Q: How does this antibody Fv sit on its target, the B5 domain of the phenylalanine--tRNA ligase beta subunit from Corynebacterium efficiens?

Target: PTMPSITMPVSRPSELAGVEYSPETVVARLEEVGCTVSVNGDVLTVVPPTWRSDLTMAADLVEEVLRLEGLEAIPT

Starting design: VH: QVQLVQSGAEVKKPGASVKVSCKASGYTFTDYFIHWVRQAPGQGLEWMGTIDAYSGEANYAQKFQGRVSMTRDTSTSTVYMELSSLRYEDTAVYYCARRRASLYKIGGKYVSSIKDYWGQGTLVTVSS VL: QSVLTQPASVSGSPGQSITISCTGTSSNIGYNDAVSWYQQHPGKAPKLMIYEVSKRPSGVSSRFSGSKSGNTASLTISGLQAEDEADYYCFSYARGGLRVFGGGTKLTVL

Here is the predicted structure of the unmutated complex.
């Protein structure tokens, strides 16, 4: 099965989230989810893993980044 | 090349409104947020709000809620900031700004580049 | 009175190192690592010097470094030069999608 390719500006996740994440942080979190990320310049291209058919648009990816960042911000 | 060009200086009386424009070029206008920041003479920077050029939705600093309105016109790639009920303390230079973020994979490592683009500023003077 | 507290001024001699502090709360500086520093020379728009606490944009001298501990961020300028004389502002994202600047610090190079 062919997974959809999601394209967005590198800056879009931080702008939608209202929090300044570095591009490296955004990519790291997406890769932790199992996404394949390609980048050259201003645009990210993201392919979700086959078990995450719920990730279909940029907003879904931003939610995953926010979830993972929130877990790291939680103390013990 | 990314450019943000703002409208010219304005002189207003207390109680009036001012609408400052910021015309964007050199990038896909609807892909990015635009921020507004002001600076009173001899004072520091003050964030006023931000607008999503795609949706037209804006977030404003609490201090300006009720007095500020940010809009955009996608056909002209222009954002507007309107401040009403002007007071003497609203005398300031008003800036629009956007952030550019780029990412590259070089030698197996991710390398980012972050750059801010600012308009030239618009002086708004409130005097009687 | 700004949300983020910076000293009003600092000074140093050429070649020295100086540090500018920026103290906020758990709702801004302590909230995440979205902390930046801007340099502003008179009559000019601000220039980004540090983002994400300690990263430098391309073209910014390695003499500029940043750090954070708890609710306090710091900008350190080593090997001070006359051209570093400017106003410096810290900036932080805050809870609820808000953004806040510090009050600014005037750096004088003697």

A: Nothing here is measured: the structures are predicted, and each outcome reflects how a model rates the interface. HC and LC mark the binder's heavy and light chains, unprefixed residues are the target's, and numbering is sequential along each chain.

In CDR-H3, HC L103 lies against V10, P23, E24, V27 and V39, and its backbone hydrogen-bonds to that of G41. CDR-H1 meets P9, S11, E15 and L16, while the light chain runs beside the stretch from G18 to E24. Salt bridges reach R12, E20, E24 and D42.

Q: HC R99 forms a salt bridge with E20, while LC K55 pairs with E24 and hydrogen-bonds to S22. What does HC R99S + LC K55F do?

A: It scores far below the start, with no reliable pose. Removing positive partners for two glutamates is a plausible cause.

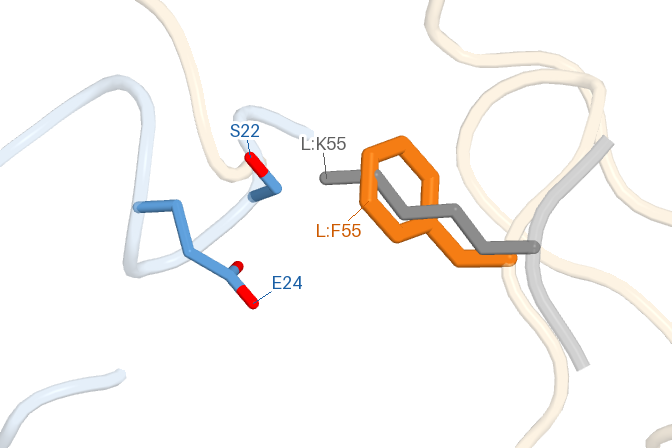
LC K55F is overlaid on the earlier pose near S22 and E24, with the old side chain gray, the new orange and target residues blue. These views use one predicted model apiece and draw its polar contacts as dashes; the description keeps to bonds found in a majority of the models.

Q: What about HC S102A + HC Y110W? The serine touches G41 and hydrogen-bonds to D42; the tyrosine covers V27 and V39 and hydrogen-bonds to E31.

A: Predicted affinity decreases sharply. Tryptophan keeps the tyrosine's contacts and HC K105 gains a bridge to E31, but alanine cannot make the serine's bond. The HC R100 bridge to D42 and HC F33 backbone bond to E15 also go, suggesting a wider disturbance.

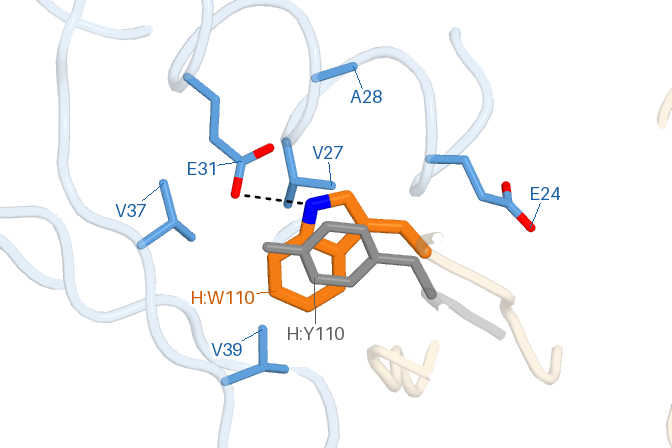
HC Y110W is shown with E24, V27, E31 and V39.

Q: And HC L103F + HC Y110R, where both original residues contact V27 and V39?

A: The pair is predicted to weaken binding greatly, and placement becomes uncertain. This nonpolar patch may suit neither a bulkier ring nor a charge.

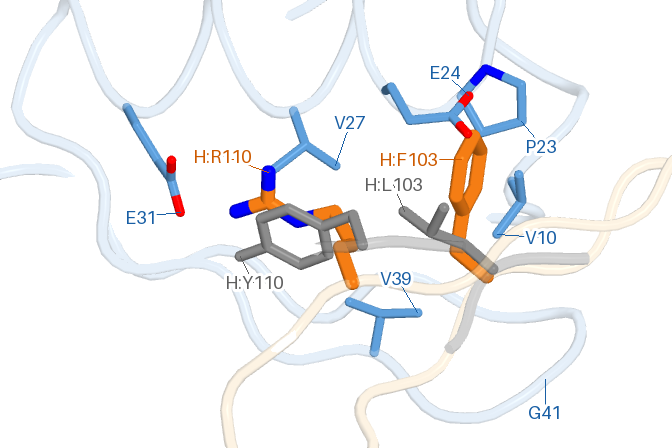
HC L103F + HC Y110R is overlaid on the earlier pose near V10, V27, E31 and V39.

Q: HC A101 touches V10 and S11, and LC Y93 lies along G18, V19 and E20. How does HC A101P + LC Y93F fare?

A: It is far inferior by the score. There is no trustworthy pose to explain why, though proline may distort CDR-H3.

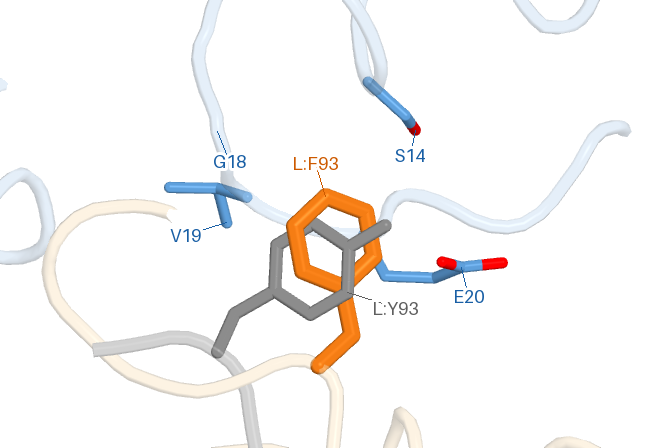
LC Y93F appears with S14, G18, V19 and E20.

Q: HC Y32H + HC L103Q changes the ring against P9 and S11 and the leucine among the target valines. What follows?

A: This is expected to hurt badly, and no dependable pose emerges. A polar amide probably fits the valine patch poorly, although the histidine may contribute.

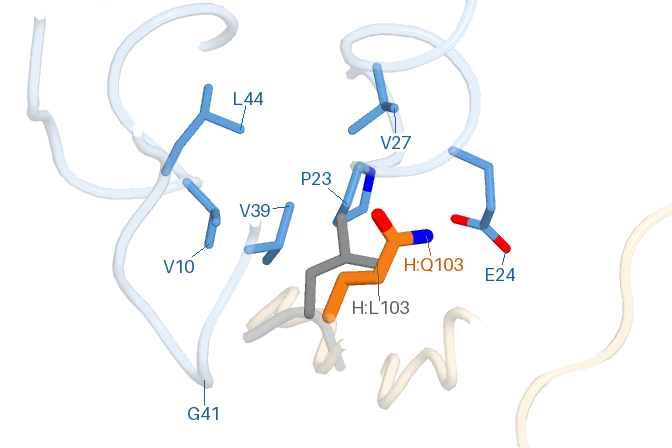
HC L103Q is drawn with V10, P23, V27 and V39.

Q: HC Y104 rests on G41, and LC R99 grazes G18. What happens with HC Y104L + LC R99I?

A: The variant scores far below the start and cannot be placed reliably. Those modest contacts do not explain so large a drop.

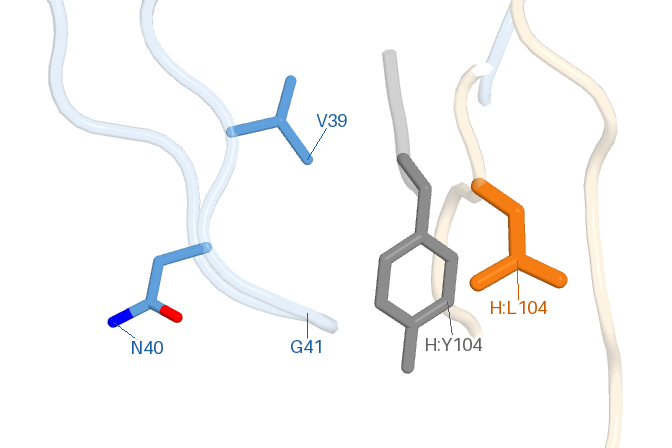
HC Y104L appears beside V39, N40 and G41.

Q: HC R100 pairs with D42, while HC V111 brushes E24. What about HC R100D + HC V111I?

A: Predicted affinity decreases. Aspartate finds no steady partner, and isoleucine still only brushes E24. HC S102 loses its bond to D42, and HC L103 its contact with V27. A negative charge near D42 may push the loop away.

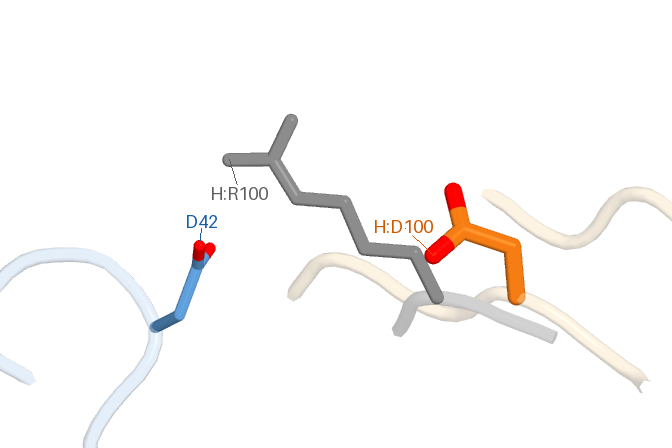
HC R100D is shown with D42.

Q: And HC D31S + HC D52E, where the first aspartate touches P9 and the second bridges to R12?

A: Binding is predicted to weaken severely, leaving the pose unresolved. Glutamate keeps the charge but may be too long for the bridge; the serine's share is unknown.

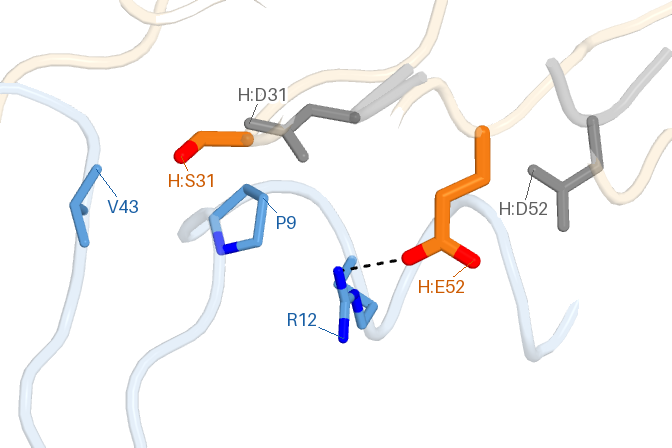
HC D31S + HC D52E appears with P9, R12 and V43.

Q: HC R100G + LC G97N replaces the arginine paired with D42 and a glycine skimming G18. How does it compare?

A: It scores above the start and becomes the running best. HC G100 only grazes D42, and LC N97 lightly meets E15 through G18. New hydrogen bonds join HC Y32 to D42 and HC H35 to E15, while HC F33 loses its backbone bond and HC A101 leaves V10 and S11. Glycine may let the loop resettle without aspartate's repulsion, but neither substitution can be credited alone.

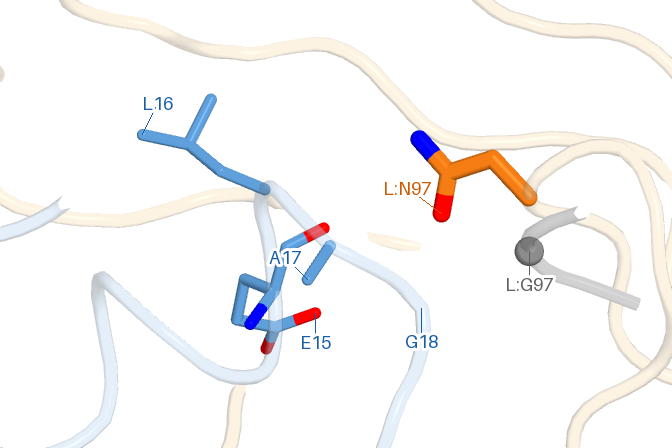
LC G97N is drawn with E15, L16, A17 and G18.

Q: With both carried forward, HC F33 lies on E15 and L16, and LC E52 meets S22 and the like-charged E20. What does HC F33H + LC E52Y do?

A: It is far inferior to the running best by the score, with no clear pose. Losing phenylalanine's nonpolar packing may outweigh any relief of repulsion.

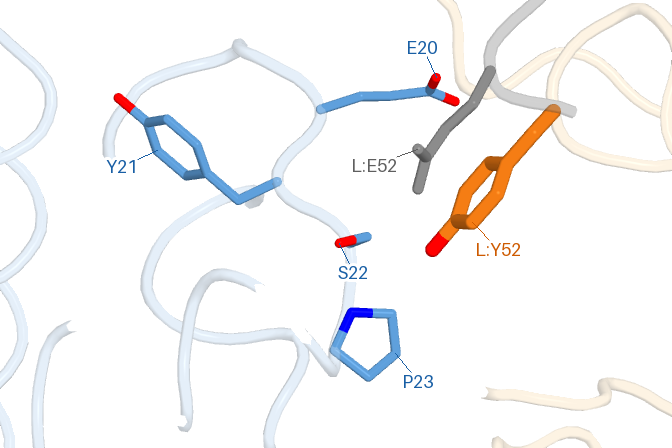
LC E52Y appears with E20, Y21, S22 and P23.

Q: What of HC V111T + LC N97Y, where valine skims E24 and asparagine skims E15 through G18?

A: This is expected to hurt. Tyrosine settles against A17 and G18, and the HC F33 backbone bond returns, but E15 loses its hydrogen bond with HC H35 and a salt bridge with LC R99. Those polar contacts may be worth more than the added packing.

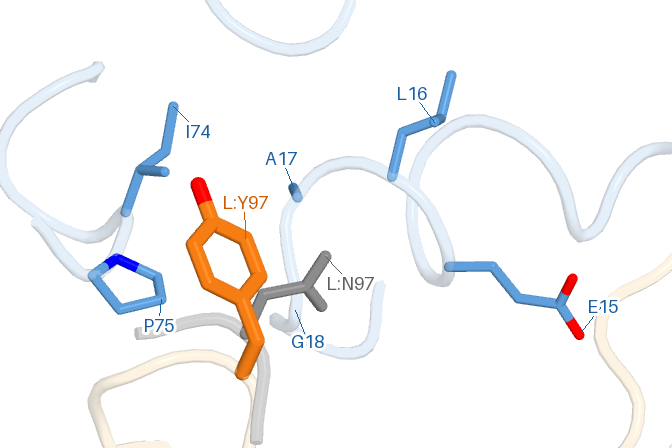
LC N97Y is shown with E15, L16, A17 and G18.

Q: HC F33I + HC R99Y alters the ring on E15 and L16 and the arginine paired with E20. What is the result?

A: Predicted affinity decreases steeply, and the pose is uncertain. Tyrosine lacks the charge for E20, and branched isoleucine may pack differently from a flat ring.

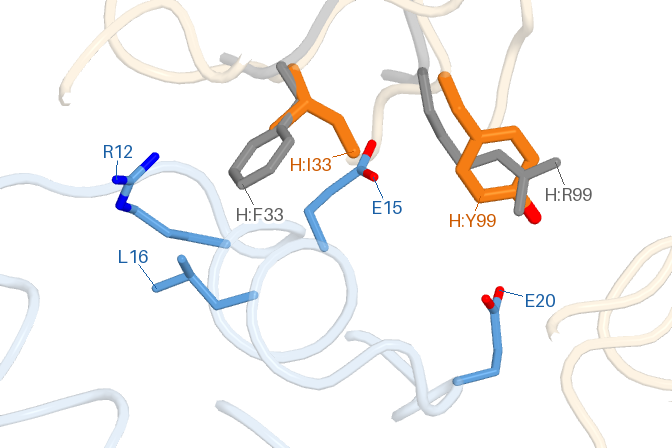
HC F33I + HC R99Y is overlaid on the earlier pose near E15, L16 and E20.

Q: And LC E52S + LC N97T, changing the glutamate against E20 and S22 and the asparagine near G18?

A: It scores about level with the running best and is not kept. Serine hydrogen-bonds to E20, while threonine grazes L16 through G18. Either easing the repulsion matters little, or lost contacts offset it.

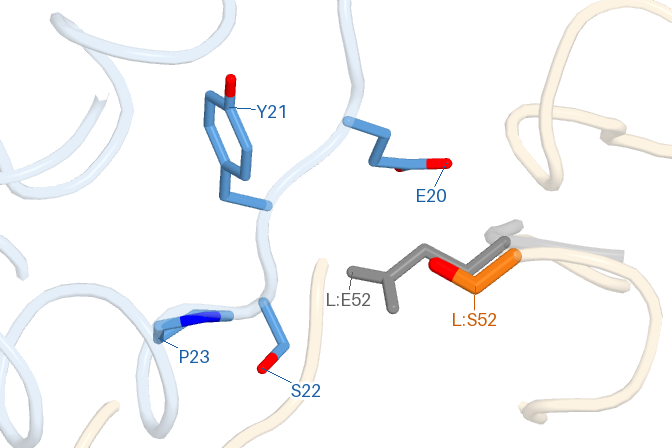
LC E52S is drawn with E20, Y21, S22 and P23.

Q: HC Y32 now touches P9 and hydrogen-bonds to D42, and LC A34 sits against E20. How does HC Y32S + LC A34D fare?

A: It scores far below the running best. The pose shifts: serine only brushes E15, and aspartate bonds to the E20 backbone while close to its negative charge. HC D31 leaves P9, and HC H35 switches from E15 to E20. Both the missing ring and repulsion could drive this.

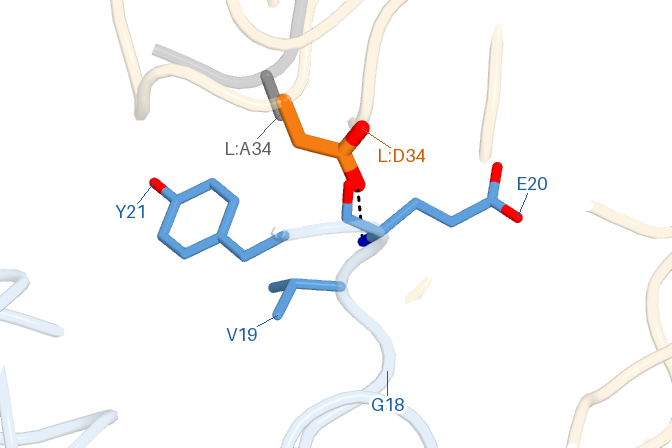
LC A34D appears with V19, E20 and Y21, the old binder overlaid on the new pose.

Q: What if HC F33S + HC R99S puts small side chains at the E15 and L16 contact and the E20 bridge?

A: That is predicted to weaken binding greatly, with no settled pose. Serines probably replace neither the packing nor the charge.

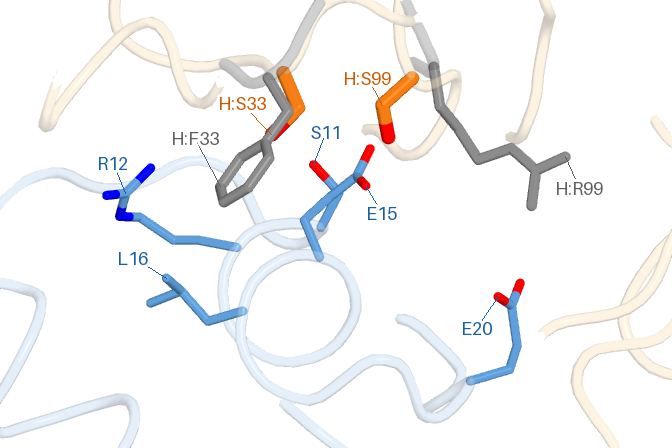
HC F33S + HC R99S is overlaid on the earlier pose near E15, L16 and E20.

Q: HC I114 touches P23, while LC R95 has no steady target contact. What does HC I114R + LC R95S do?

A: Predicted affinity increases, making this the running best. Neither new residue contacts the target consistently, though HC R99 gains packing against E15. The contacts offer little explanation, so the effect may be indirect.

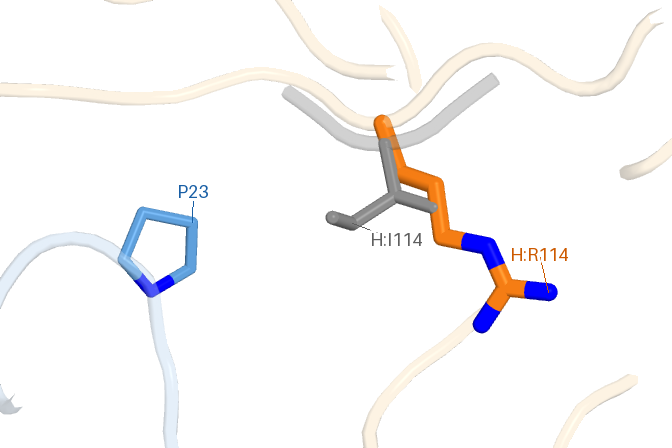
HC I114R is shown with P23.

Q: On that design, HC D31 touches P9 and makes a backbone hydrogen bond to R12, and HC F33 still covers E15 and L16. What about HC D31N + HC F33P?

A: It is far inferior by the score and lacks a reliable pose. Proline removes the aromatic ring and may bend CDR-H1.

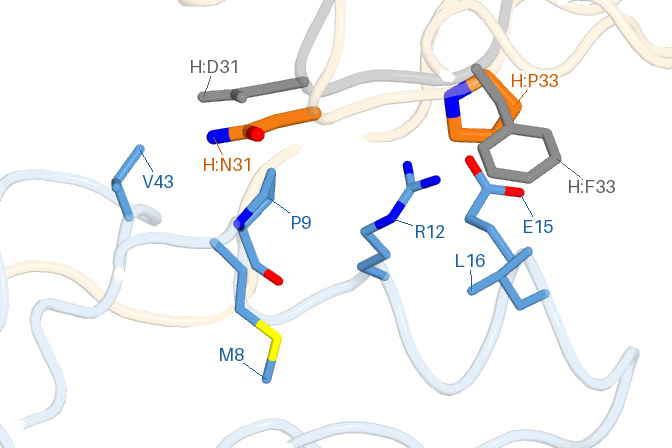
HC D31N + HC F33P is overlaid on the earlier pose near P9, R12, E15 and L16.

Q: Which design comes out best overall?

A: The one carrying HC R100G + HC I114R + LC R95S + LC G97N, which scores far above the start and has a confidently predicted interface.

Final design: VH: QVQLVQSGAEVKKPGASVKVSCKASGYTFTDYFIHWVRQAPGQGLEWMGTIDAYSGEANYAQKFQGRVSMTRDTSTSTVYMELSSLRYEDTAVYYCARRGASLYKIGGKYVSSRKDYWGQGTLVTVSS VL: QSVLTQPASVSGSPGQSITISCTGTSSNIGYNDAVSWYQQHPGKAPKLMIYEVSKRPSGVSSRFSGSKSGNTASLTISGLQAEDEADYYCFSYASGNLRVFGGGTKLTVL

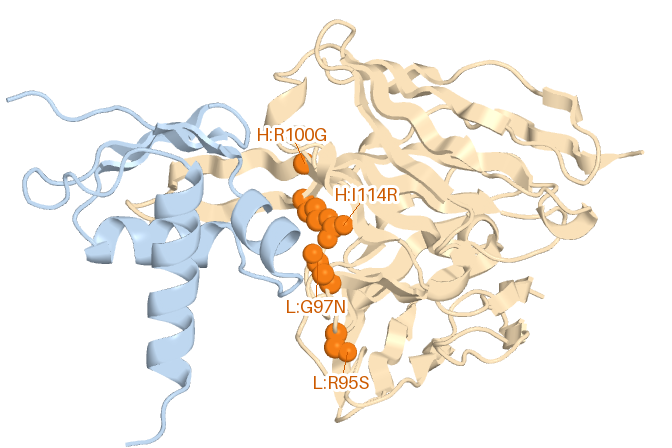
The final complex shows the target in pale blue, the binder in pale orange and substituted side chains as orange spheres.

Q: What does this target want from a binder?

A: The predictions favor nonpolar packing edged by polar partners. That means leucine at HC 103 against V10, P23 and V39, tyrosine at HC 110 over V27 and V39, and aromatic rings at HC 32 and HC 33 against P9 and L16. The target's acids take positive or hydrogen-bonding groups: HC R99 for E20, HC H35 and LC R99 for E15, HC R98 and HC Y32 for D42, and HC S112 for E24. HC D52 answers R12.

They disfavor new acids near E20 or D42, proline in the contacting heavy-chain loops, and polar replacements on the valine patch. The gains come at HC 100 and at positions with little direct contact, leaving the main packing residues intact. Because substitutions come in pairs, each single-position preference remains an inference.